# Mutating a nanobody against a carboxymuconolactone decarboxylase family protein

The target, a carboxymuconolactone decarboxylase family protein from Flavobacteriaceae: MKLKTIRLIITLFIAANLSVFAQTESEELSPEEYSIARISAATAKGDLETLEDALHEGLDNGLSINKIKEELVHLYAYCGFPRSLMAINTLTEVLEDRKDRGIKDETGEKPTDLKNGDKYEIGKEVLAELSGVENRPKAAYAKTVPIIEVFLKEHLFADIFKRGVLSFKEREIATVAALLTMGDLAPMAKGHMNISMRLGVSQSHYSLCNPD

The starting nanobody (VHH): EVQLVESGGGLVEAGGSLRLSCVASGLTDDLYLMAWFRQVPGQEREFVSHIKVSNGKTYYADSVKGRFTISRDNAKNAMYLQMNELKPDDTAVYYCAARRRLLGFGTDRPINYFWGQGTQVTVSS

The two are predicted to dock like this:
């Protein structure tokens, strides 16, 4: 096995914050997963020119239109509506450009609406699956502002995470890329890196970008 | 409102060259891209090439790649299509087109091209 795949691993690390990246082997993100991370980072930064390039690359790498749409839906919870809405407009322009050029992009699977059961309990189950912890103590922020914890469980972990289309691993790849790009979020970024590793992202992938 | 005026069409022998021009006027300060399309009577409009206003990035239809070059002069608000090695299959009415950037939070603005009136290019064999 030559060093070709080493360059690929470094590319994800560089795409997050720097252009200096080492690569790792078969535990690297796939081309689609790499594109998810690149789209997320550009969205979080508000760099629409880079986002335009990342969207074309992601579609060329086999991301479906619906996976990209779902990623941008997912990201508003971390970057805010302004970043997400501007990214959605950029996607709209990219899709029209590709249509003009005669490119046929894959539509992909449709999202599922969450209609069953108690959203709060569903969100608890999703968070437990992500974190591996079922009886999580209430966080200080949830004691201070209880409604925020309800929004996290009922909306983020239920309404958004249970839409399907993106796997939990793919969603956490997007989340980590966004948090690292926004900066000054080290405790949150570290927590989500741990979640992503539980879901199959290799630890060696993060050794070069781990903020301590 | 954007107005587009094409020029430079005409008759040329196969293997020859033409240069099309398009001058944009009106509210042009937020243009996203300018493009060339062409149409043979009885057929749909076909994409030829476009250029992004902000960064000059270009794209070409496969049928013209390597023969046509799109360029833009920001100072004159003009776009050009240099057409080399012309073939009879390049015969069409050529249209200049432009699009504005989508605004994020403003009024919902559909993706619409502004269109010129077209200029005839005829390539004889």

The site was a helical surface of the target, taking in Leu48, Glu49, Glu52 and Asp53 and much of the stretch from Pro82 to Arg101. Numbering is sequential along each chain, not by an antibody scheme. Every structure and binding outcome here was computed, not measured.

## Variant 1: L103V/I111R

L103V/I111R left predicted binding about the same. In CDR3, Val103 lost leucine's backbone hydrogen bond to target Asn89, and Arg111 stayed against target Glu96 but left Thr92. New contacts from binder Tyr32 to target Glu52 and binder Ser54 to target Glu49 may have compensated. The starting design was kept.

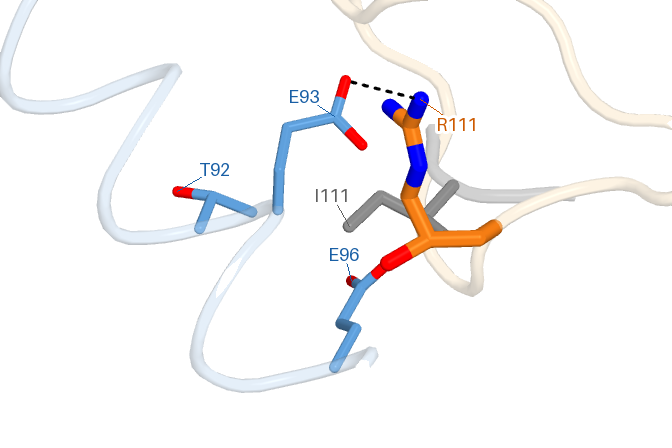
I111R, with the old side chain gray, the new one orange, and target Thr92, Glu93 and Glu96 blue. Each close-up shows one of several predicted models, with close polar atoms joined by dashes; a bond that most other predictions lack is treated as absent in the text.

## Variant 2: R101A/L102K

R101A/L102K was predicted to impair binding. Binder Arg101 had formed a salt bridge with target Glu93, while Leu102 had rested on target Asn89, Thr92 and Glu93. Either change could be responsible, and the variant could not be placed reliably enough to inspect.

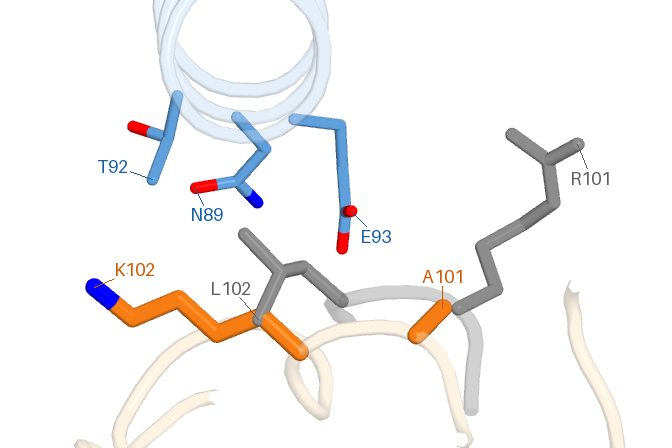
R101A/L102K beside target Asn89, Thr92 and Glu93.

## Variant 3: R99Y/L102Y/L103Y

With R99Y/L102Y/L103Y, predicted binding was far weaker. The original CDR3 residues had followed the target helix from Asn89 to Glu96. The bulky rings may have crowded the loop, but the model gave no dependable pose to check.

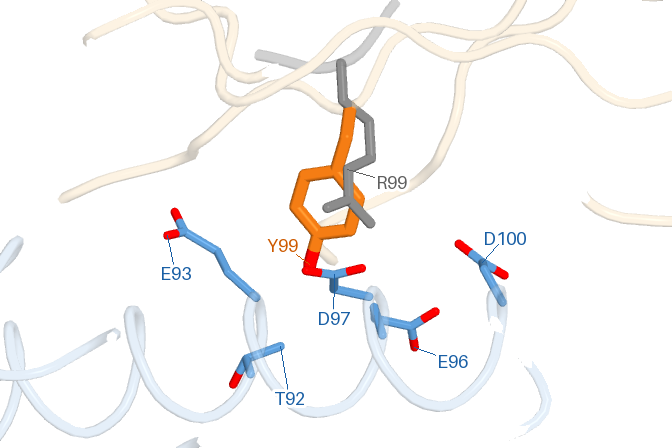
R99Y with target Thr92, Glu93, Glu96, Asp97 and Asp100.

## Variant 4: L103R

The modelled interaction got stronger with L103R. Leucine's backbone hydrogen bond to target Asn89 gave way to a glancing contact, so the contacts do not explain the gain. Longer-range attraction between arginine and the acidic surface is one possibility. This became the best design so far.

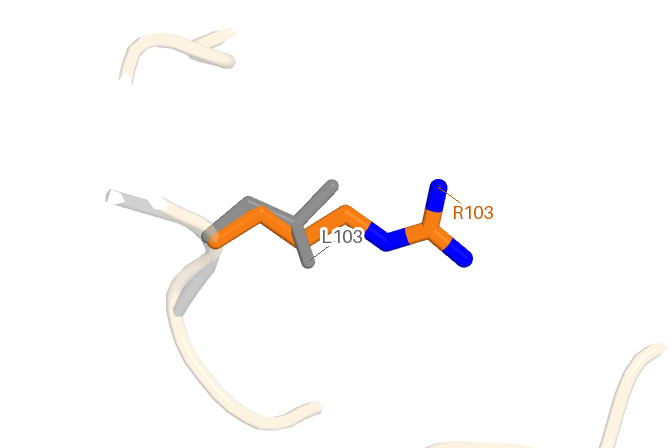
L103R, with no target residue near enough to draw.

## Variant 5: K52I/D108S/I111L

K52I/D108S/I111L made predicted binding much weaker and left the pose uncertain. Lys52 in CDR2 had formed salt bridges with target Glu52 and Asp97, which isoleucine cannot do. That is a plausible cause, though not an isolated one, since binder Ile111 had also lain against target Thr92, Glu93 and Glu96. Binder Asp108 had made no consistent contact.

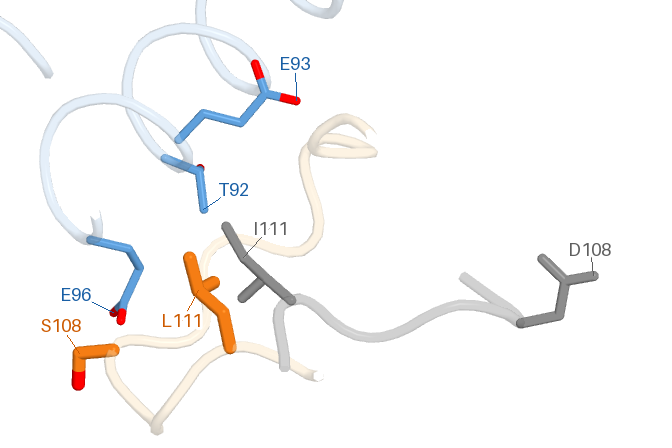
D108S/I111L laid onto the earlier design's pose, with target Thr92, Glu93 and Glu96.

## Variant 6: K57Y/Y59W/L102Y

Predicted binding was weaker for K57Y/Y59W/L102Y. On the binder, Tyr57 lost lysine's salt bridge to target Asp53, while Trp59 still leaned on target Arg101. Tyr102 kept the backbone hydrogen bond to target Glu93 but lost leucine's packing. Salt bridges from binder Lys52 to target Asp97 and binder Arg99 to target Glu96 also disappeared, so reduced charge pairing may have contributed.

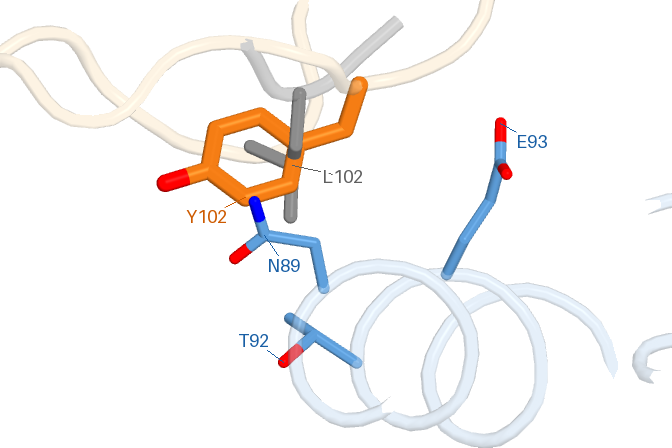
L102Y near target Asn89, Thr92 and Glu93.

## Variant 7: H50Y/L102A

H50Y/L102A weakened the modelled interaction. Tyr50 in CDR2 preserved the hydrogen bond to target Asp97 and added packing there, but the short Ala102 no longer reached target Thr92. Binder Arg99 also traded its salt bridges with target Glu96 and Asp100 for pairing with Asp97. Neither mutation can be blamed individually.

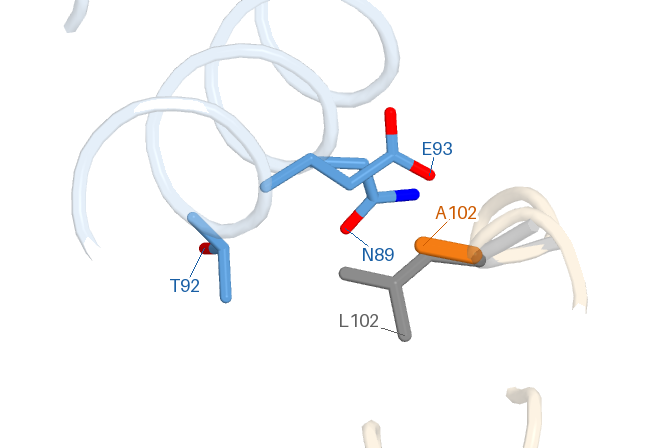
L102A with target Asn89, Thr92 and Glu93.

## Variant 8: G104N

On its own, G104N was predicted to impair binding. The backbone of Gly104 in CDR3 had hydrogen-bonded to target Asn89, whereas asparagine made no lasting contact. Glycine allows backbone angles that other residues disfavor, which may have let the loop approach the helix.

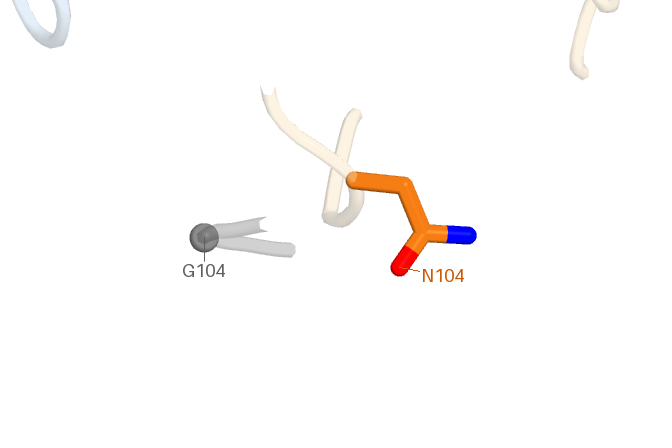
G104N, with the old binder laid onto the new pose and no target residue close enough to show.

## Variant 9: Y32W/Y59I/R99P

The modelled interaction got far weaker with Y32W/Y59I/R99P, and no trustworthy pose emerged. On the binder, Tyr32 had hydrogen-bonded to target Glu52, Tyr59 had rested on target Arg101, and Arg99 had paired with target Glu96 and Asp100. Proline removed that charge and may have distorted CDR3, although the other mutations could also have mattered.

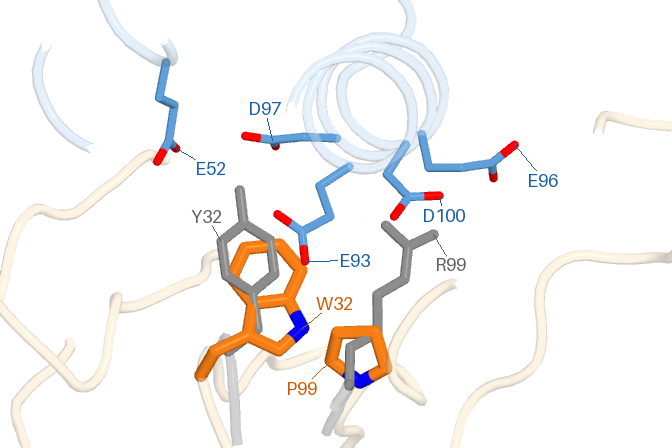
Y32W/R99P laid onto the earlier design's pose, with target Glu52, Glu93, Glu96, Asp97 and Asp100.

## Variant 10: L33I/L102Q/Y113H

L33I/L102Q/Y113H was predicted to improve binding. Ile33 in CDR1 gained packing against target Asp97. Gln102 packed less broadly than leucine but made backbone hydrogen bonds to target Asn89 as well as Glu93, and His113 retained the hydrogen bond to target Asp100. Binder Arg103 now touched target Leu48 and paired with Glu93, suggesting that CDR3 had settled differently. The mutations were carried forward together, on top of L103R.

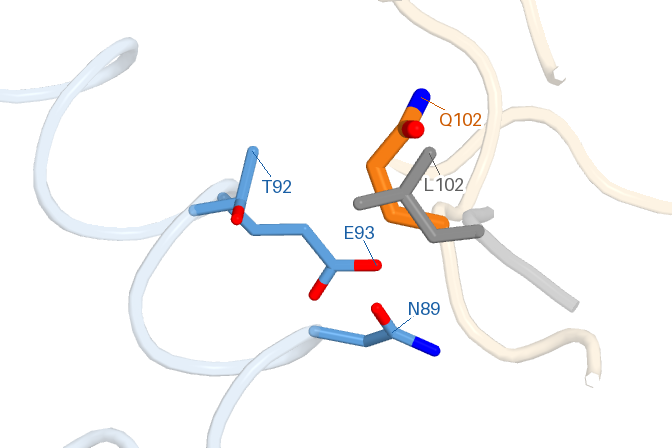
L102Q alongside target Asn89, Thr92 and Glu93.

## Variant 11: R101Y

With R101Y, predicted binding was far weaker than for the best design so far. Binder Arg101 had formed salt bridges with target Glu49 and Glu93, which neutral tyrosine cannot replace. The new pose was unreliable, but this lone mutation suggests that the arginine was a major anchor.

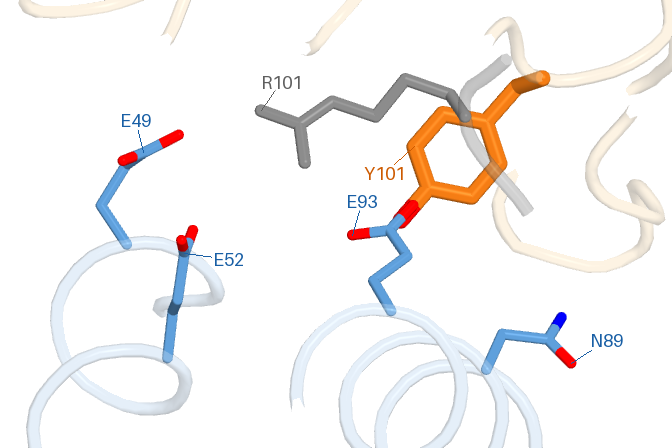
R101Y laid onto the earlier design's pose, with target Glu49, Glu52, Asn89 and Glu93.

## Variant 12: F105V

F105V left the modelled interaction essentially unchanged. Phe105 in CDR3 had lain against target Leu85, and the smaller valine lost that hydrophobic contact, which apparently contributed little. Phenylalanine was retained.

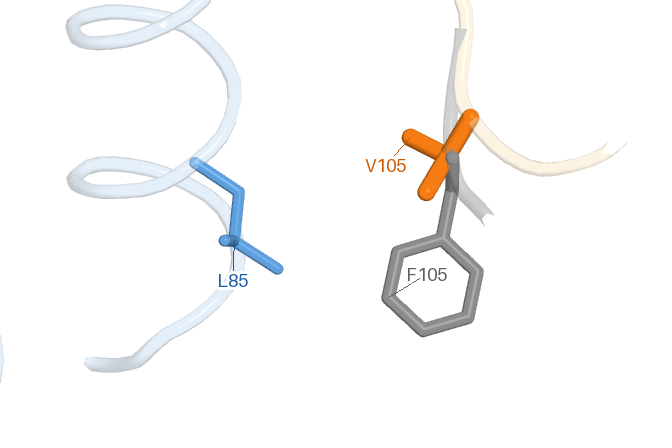
F105V and target Leu85.

## Variant 13: Q102H

Predicted binding held level with Q102H. Histidine spread across target Asn89, Thr92, Glu93 and Glu96 and hydrogen-bonded to Glu96, but lost the backbone bond to Asn89. These changes may have cancelled out, and glutamine stayed.

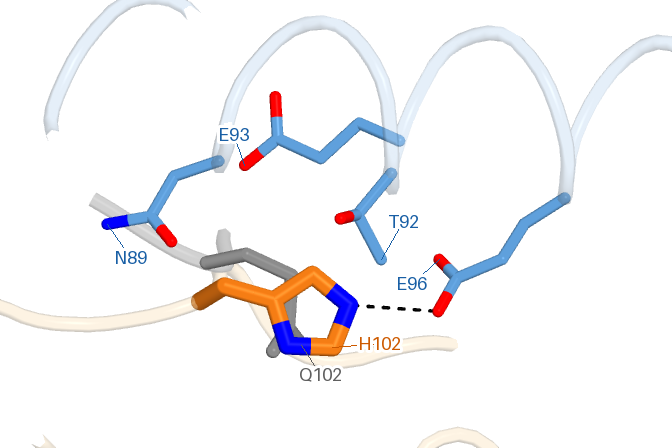
Q102H with target Asn89, Thr92, Glu93 and Glu96.

## Variant 14: D29L/K57R

D29L/K57R made predicted binding far stronger. By this point, Lys57 in CDR2 only grazed target Asp53. Arg57 formed salt bridges with target Glu52 and Asp53 and hydrogen-bonded to the backbone of Glu49, as its longer reach and broad guanidinium group allow. Binder Lys52 also gained a salt bridge to target Glu93.

Binder position 29 had no stable contact before or after. Arg57 is therefore the more visible explanation, but removing a negative charge could also have helped against an acidic site. Both mutations were carried forward.

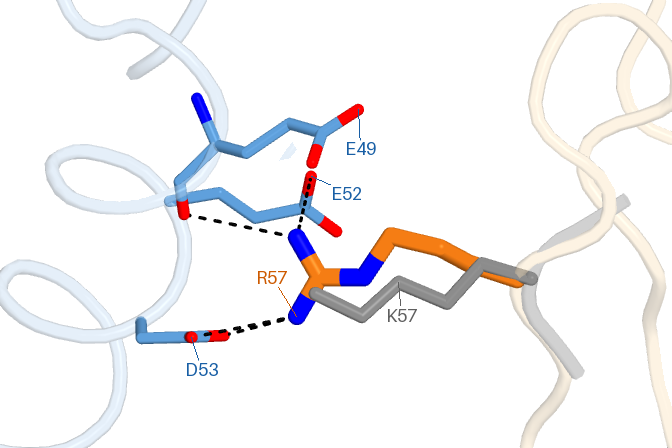
K57R, with the old binder laid onto the new pose, beside target Glu49, Glu52 and Asp53.

## Variant 15: I33Q/H50Y/R101N

I33Q/H50Y/R101N was predicted to impair binding severely. Gln33 hydrogen-bonded to target Asp97 and Tyr50 to target Arg101, but binder Asn101 only brushed target Glu93, where arginine had made a salt bridge. Binder Arg99 picked up that pairing, while Arg57 lost its bonds to target Glu49 and Glu52. The result fits a need for binder Arg101, without isolating it.

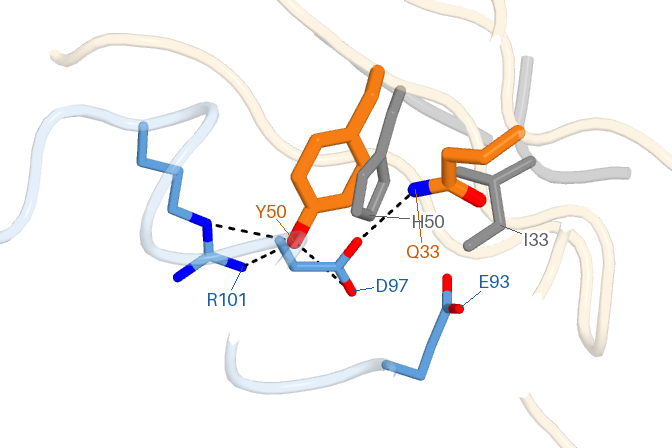
I33Q/H50Y with target Glu93, Asp97 and Arg101.

## The final design

The best design overall was variant 14, carrying D29L/L33I/K57R/L102Q/L103R/Y113H. Its predicted binding was far stronger than the starting nanobody's, and its interface was modelled with confidence.

Its sequence: EVQLVESGGGLVEAGGSLRLSCVASGLTLDLYIMAWFRQVPGQEREFVSHIKVSNGRTYYADSVKGRFTISRDNAKNAMYLQMNELKPDDTAVYYCAARRRQRGFGTDRPINHFWGQGTQVTVSS

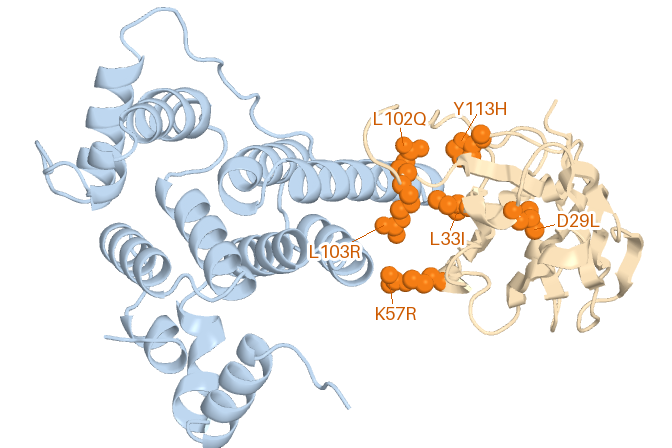
The final complex, with the target pale blue, the binder pale orange and the side chains that differ from the start as orange spheres.

## What this target wants from a binder

The predictions favor long, positively charged side chains facing the target's acidic helices. In CDR2, Lys52 paired with target Glu52, Glu93 and Asp97, and Arg57 with target Glu52 and Asp53. In CDR3, Arg99 paired with target Asp97 and Asp100, and Arg101 with target Glu93. Single mutations supported arginine at binder positions 101 and 103, while the evidence for 52, 57 and 99 came from combined ones.

Around those charges, the models favor glycine at binder position 104, with its backbone bonded to target Asn89. Glutamine and histidine served equally at 102, as did phenylalanine and valine at 105. Framework aromatics Phe37, Phe47 and Tyr59 covered target Asp100 and Arg101, though their contribution was never isolated.

The main thing to avoid is trading the binder's interface lysines or arginines for neutral residues. Every variant that did so had weaker predicted binding, even when new contacts formed elsewhere.